The starting design is a 74-residue minibinder that lays two helices and the loop after them against an alpha-ribazole phosphatase from Prolixibacteraceae. The structures and all effects on binding come from prediction, so they are informed guesses rather than measurements.

Target: MNIYAIRHTRVNVKAGICYGQTDVDVAGSFYEEQKKLAQEIKSVNFDQIWSSPLIRCRKLTESLFVQTDIKYDSRLKELNFGDWEMQSWDDIYAGREGKCWMNNYKIQATKNGESYPEMMKRVSAFINEIKKYNTKNIAVVTHAGVIRILKSVIEGVPIGDLFENFKPPYGSVTILEIKKHE

Starting binder: GSMIKNMLLRTVEELRAEGKSEKEILNTLLNIYHVFDYGPGYVDDDDDAAVLDALEGIDKNTTVQEVLDILDAV

The binder's first helix lies along the target's Trp89, Asp90 and Tyr93. Its second sets Val35 and Phe36 against a largely aromatic patch around the target's Met102, and its loop runs past the target's Phe81 and Tyr170. Below, mutations are always in the binder, and the partners they touch belong to the target.

The first round makes Met7→Ile and Tyr42→His, and predicted affinity worsens. Ile7 still rests on Tyr93, and His42 keeps the contact with Tyr170 while adding a hydrogen bond to it. The contacts don't explain the loss, and the starting design remains the template.

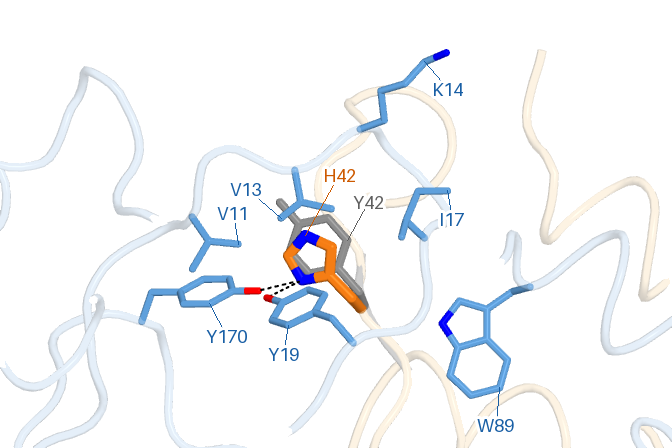
Tyr42→His near the target's Tyr19 and Tyr170, with the old side chain gray, the new one orange and target residues blue. Dashes in these pictures mark polar contacts in a single prediction; some don't hold up in repeat predictions, and the text doesn't count them.

Versus the template, the Pro40→Phe, Asp45→Asn variant is predicted to bind about equally well. Phe40 keeps the proline's aromatic neighbours and also reaches Leu79 and Phe163, while Asn45 stays on Ala15. The binder's Asp37 loses its backbone hydrogen bond to Lys167. The extra packing brings no net gain, and neither mutation is kept.

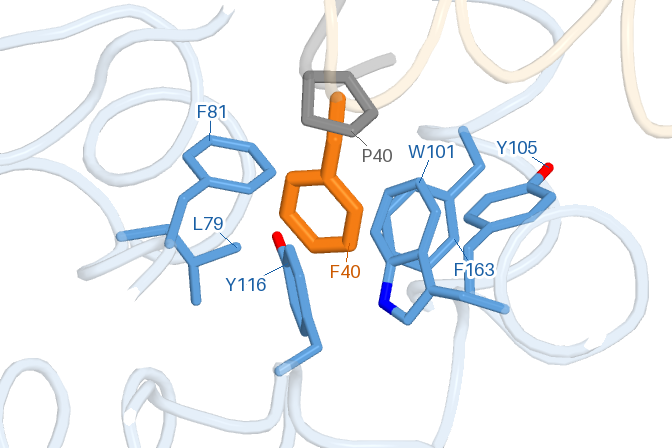
Pro40→Phe among the target's Phe81, Trp101, Tyr105 and Phe163.

With Met7→Arg and Arg10→Gln, modelled binding is badly compromised. The binder can't be placed reliably, so only the old contacts guide us. Met7 lay on Tyr93 and the binder's Arg10 paired with Asp90, so exchanging a greasy contact for a charge while removing a salt bridge may unseat the first helix.

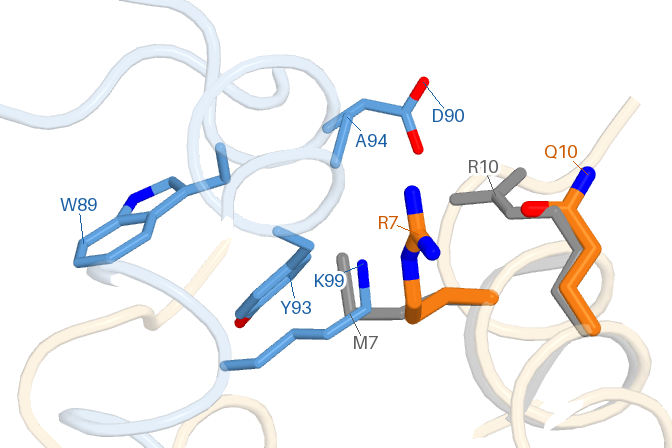
Met7→Arg and Arg10→Gln beside the target's Asp90 and Tyr93.

Next come Asn31→Phe and Gly39→Tyr, and the prediction is much reduced binding. Again no trustworthy pose emerges. Phenylalanine cannot make Asn31's hydrogen bond to Asn103, and a tyrosine may not fit where Gly39 grazed Arg148 and Phe163.

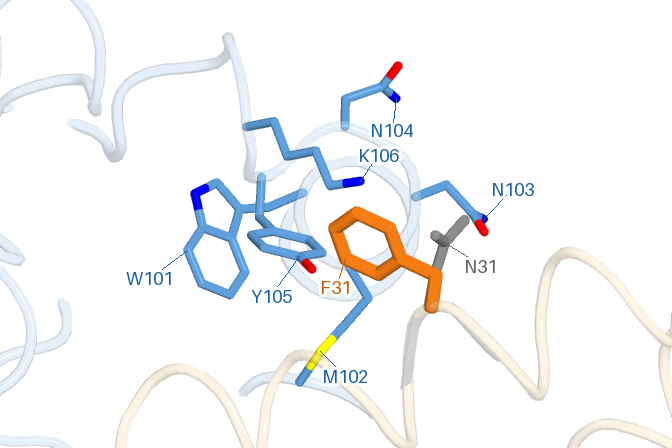
Asn31→Phe, laid onto the template's pose, near the target's Asn103 and Tyr105.

After Phe36→Glu and Tyr38→Arg, predicted affinity falls sharply, and the binder's position is uncertain. Phe36 sat on Trp89 and Met102, and Tyr38 lay along the stretch from Phe163 to Lys167. Charges are probably poor substitutes for those rings, especially an arginine close to the target's Arg148.

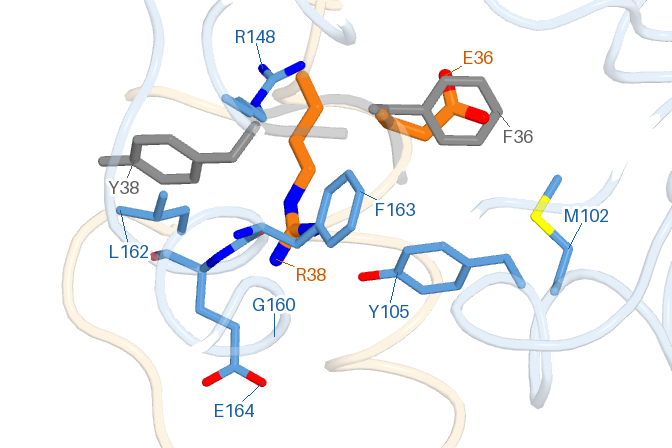
Tyr38→Arg and Phe36→Glu, laid onto the template's pose, near the target's Met102, Arg148 and Phe163.

The Asn31→Phe, Pro40→Gln variant is probably a far weaker binder than the template, and it docks differently. Phe31 trades Asn103 for the patch that the binder's Val35 occupied, while Gln40 leaves the proline's aromatic neighbours for Val11, Tyr19 and Tyr170. Phe31 may be pulling the helix out of place, though it is never tested alone.

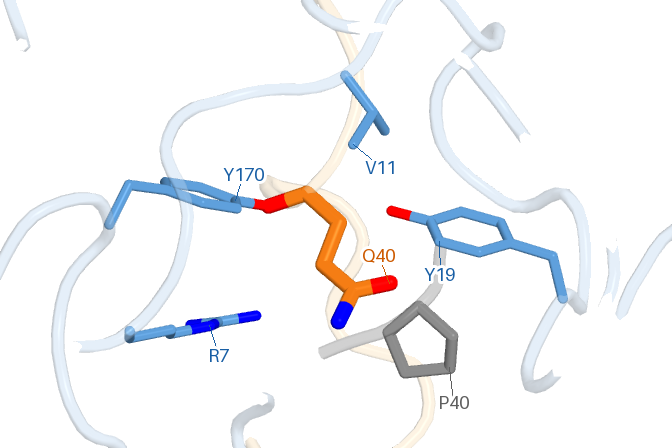
Pro40→Gln, with the old binder laid onto the new pose, near the target's Val11, Tyr19 and Tyr170.

If Thr11→Asn and Asp37→Trp are made, binding is expected to suffer. Asn11 touches Tyr93 without the threonine's hydrogen bond, and Trp37 leans on Lys167 without the salt bridge or backbone hydrogen bond. Replacing specific polar pairings with simple contact is a plausible cause.

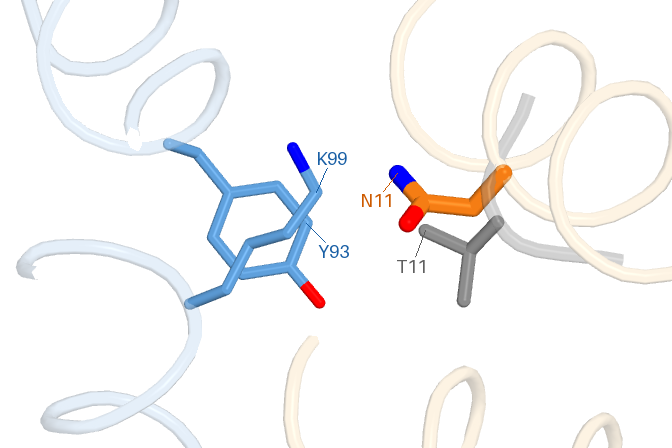
Thr11→Asn beside the target's Tyr93 and Lys99.

For Phe36→Met with Tyr42→Trp, the prediction is little change in binding. Met36 holds Trp89 but lets go of Met102, and Trp42 only brushes Tyr19 and Tyr170. The binder's Val35 now reaches Trp89, perhaps compensating. Position 36 seems to tolerate another hydrophobic side chain, but the template stays.

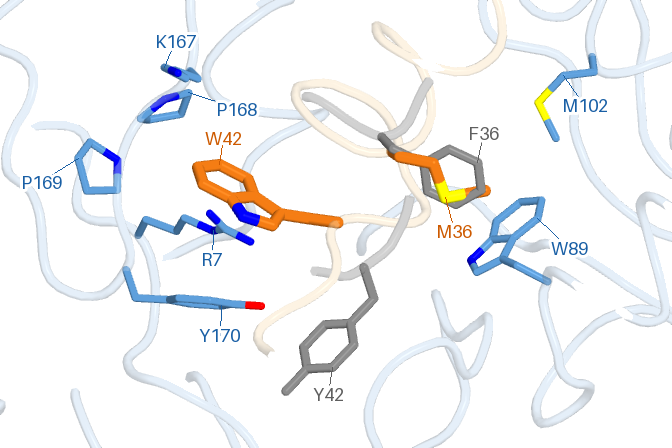
Tyr42→Trp and Phe36→Met with the target's Trp89, Met102 and Tyr170.

Val35→Tyr and Asp45→Leu worsen predicted affinity greatly. Tyr35 adds Trp89 to the valine's partners, and Leu45 stays on Ala15. However, the binder's Pro40 comes away from Phe81 and Trp101, which suggests that the large ring crowds the neighbouring loop.

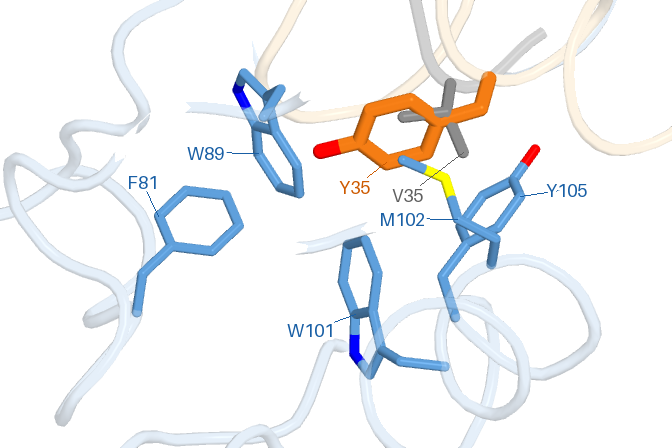
Val35→Tyr among the target's Trp89, Trp101, Met102 and Tyr105.

Against the template, the Asn31→Gln, Asp37→Leu variant is predicted to be much weaker, with no dependable pose. Leucine cannot pair with Lys167 as the aspartate did, and the longer glutamine may not suit the spacing to Asn103.

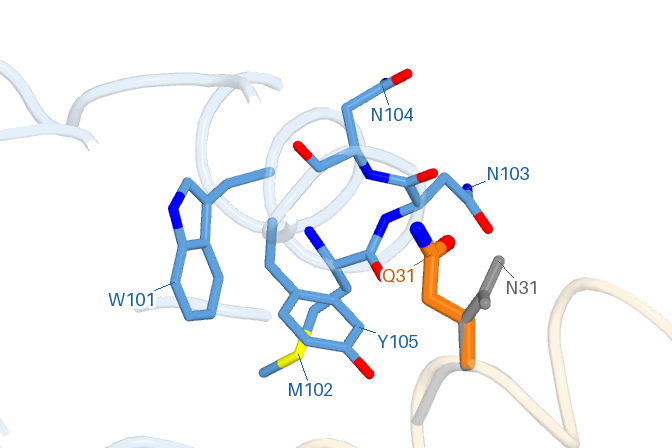
Asn31→Gln, laid onto the template's pose, beside the target's Met102 and Asn103.

With Ile32→Tyr and Asp37→Glu, computed binding is severely compromised. Tyr32 leaves the isoleucine's seat on Tyr93 for Met102. Glu37 keeps the salt bridge to Lys167, but its backbone hydrogen bond moves to Arg148. Keeping the charge is evidently not enough here, and either larger side chain might disturb the helix.

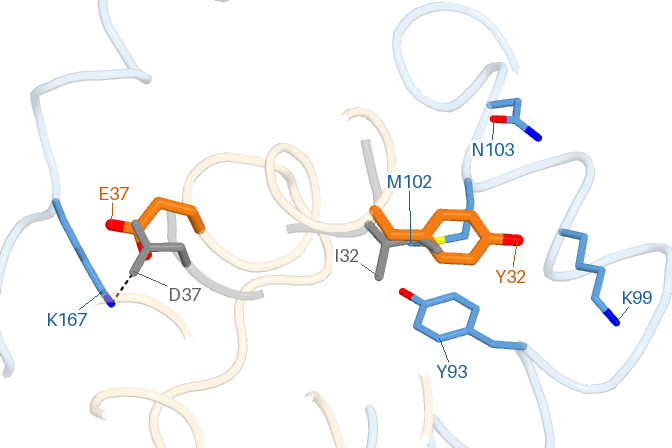
Asp37→Glu and Ile32→Tyr with the target's Tyr93, Met102 and Lys167.

The next round makes Tyr42→Leu and Asp44→Pro, and the prediction is greatly enhanced binding. Position 42 leaves Tyr170 and settles on Gly16 and Trp89, a natural surface for a hydrophobic side chain. Pro44 gives up a salt bridge with the target's Arg10 and hardly meets Ala15, but may stiffen the loop in a useful shape. The binder's Asn31 loses its hydrogen bond to Asn103, which Thr28 now touches. The two mutations can't be credited separately, and both enter the new template.

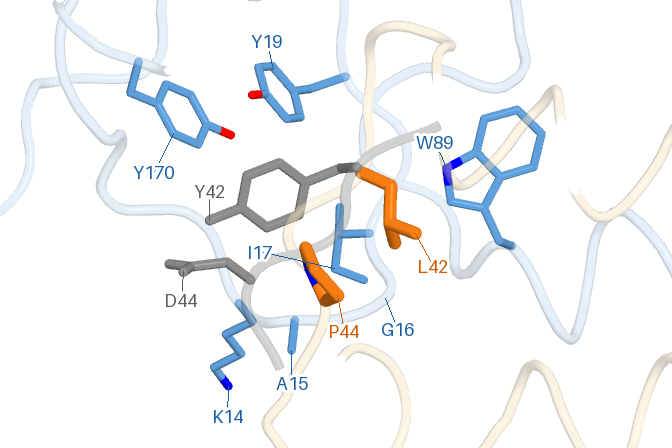
Tyr42→Leu and Asp44→Pro near the target's Ala15, Gly16, Trp89 and Tyr170.

On this template, Val35→Ala and Gly41→Glu lower predicted affinity steeply. Ala35 loses Trp101 and Met102, keeping only Tyr105. Glu41 forms salt bridges with Arg7 and Arg56 and hydrogen bonds to His8, Tyr19 and His143, but sits near the like-charged Glu78. It also loses the glycine's backbone bonds to Tyr19 and Trp89. The lost packing and backbone bonds may outweigh the new pairings.

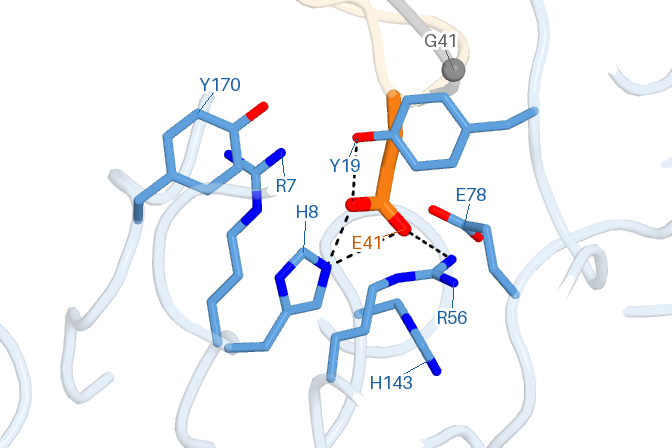
Gly41→Glu among the target's Arg7, His8, Arg56, Glu78 and His143.

Compared with the template, the Pro40→Glu, Leu42→Phe variant is probably the stronger binder. Glu40 gives up the proline's contact with Phe81, pairs with Arg7 and Arg56, and hydrogen bonds to His8 and the backbone of Ala144. Although Glu78 is again close, this basic pocket suits a carboxylate, now delivered with the binder's Gly41 and Val35 intact. Phe42 keeps Gly16 and Trp89, while the binder's Tyr38 and Gly39 gain hydrogen bonds to Gly145 and Arg7. Both mutations join the template, their separate contributions unknown.

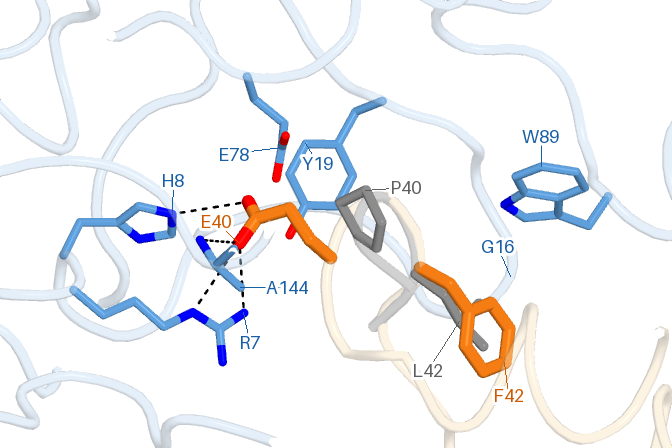
Pro40→Glu and Leu42→Phe with the target's Arg7, His8, Gly16 and Trp89.

If Gly41→Phe and Asp45→Glu are added, predicted binding is weakened. Phe41 keeps both backbone hydrogen bonds and adds packing on Glu78, Leu79, Phe81 and Trp89, while Glu45 moves against Ala15. The contacts offer no clear cause, though the loop may favor a backbone shape that comes most easily to glycine.

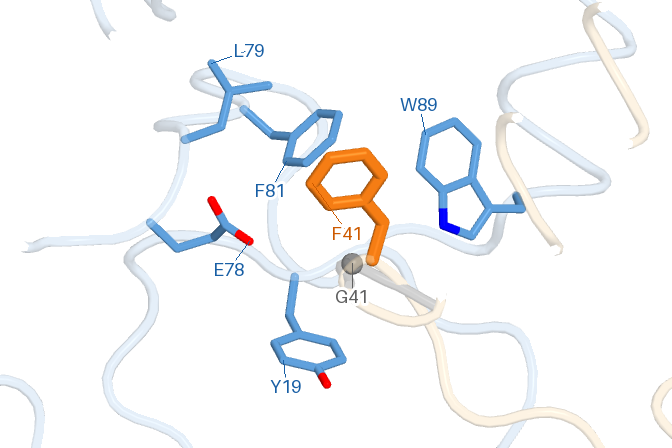
Gly41→Phe among the target's Tyr19, Glu78, Phe81 and Trp89.

The best design overall carries Pro40→Glu, Tyr42→Phe and Asp44→Pro. Its interface is confidently modelled, and it is predicted to bind far better than the start.

Final binder: GSMIKNMLLRTVEELRAEGKSEKEILNTLLNIYHVFDYGEGFVPDDDDAAVLDALEGIDKNTTVQEVLDILDAV

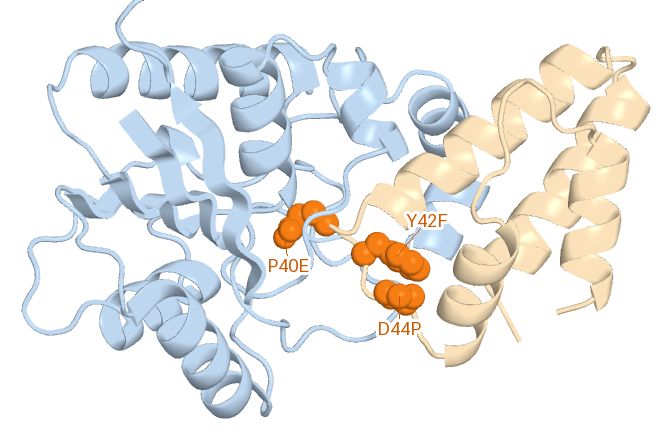
The final complex, with the target pale blue, the binder pale orange and the side chains that differ from the start as orange spheres.

The predictions favor a binder whose loop puts a carboxylate at position 40 into the target's Arg7, His8 and Arg56 pocket. They favor glycine at 41, bonded through its backbone to the target's Tyr19 and Trp89, then leucine or phenylalanine at 42 against the target's Gly16 and Trp89, with proline at 44.

On the helices, they favor keeping the binder's Met7, Thr11 and Ile32 around the target's Tyr93, a valine-sized residue at 35 and a hydrophobic one at 36. The binder's Asp37 should stay paired with the target's Lys167, and its Tyr38 against the target's Arg148 and Phe163. Since every mutation comes with a partner, the warnings are tentative: avoid larger side chains at 31, 32, 39 and 41, a much larger or smaller one at 35, and charges at 7, 36 and 38.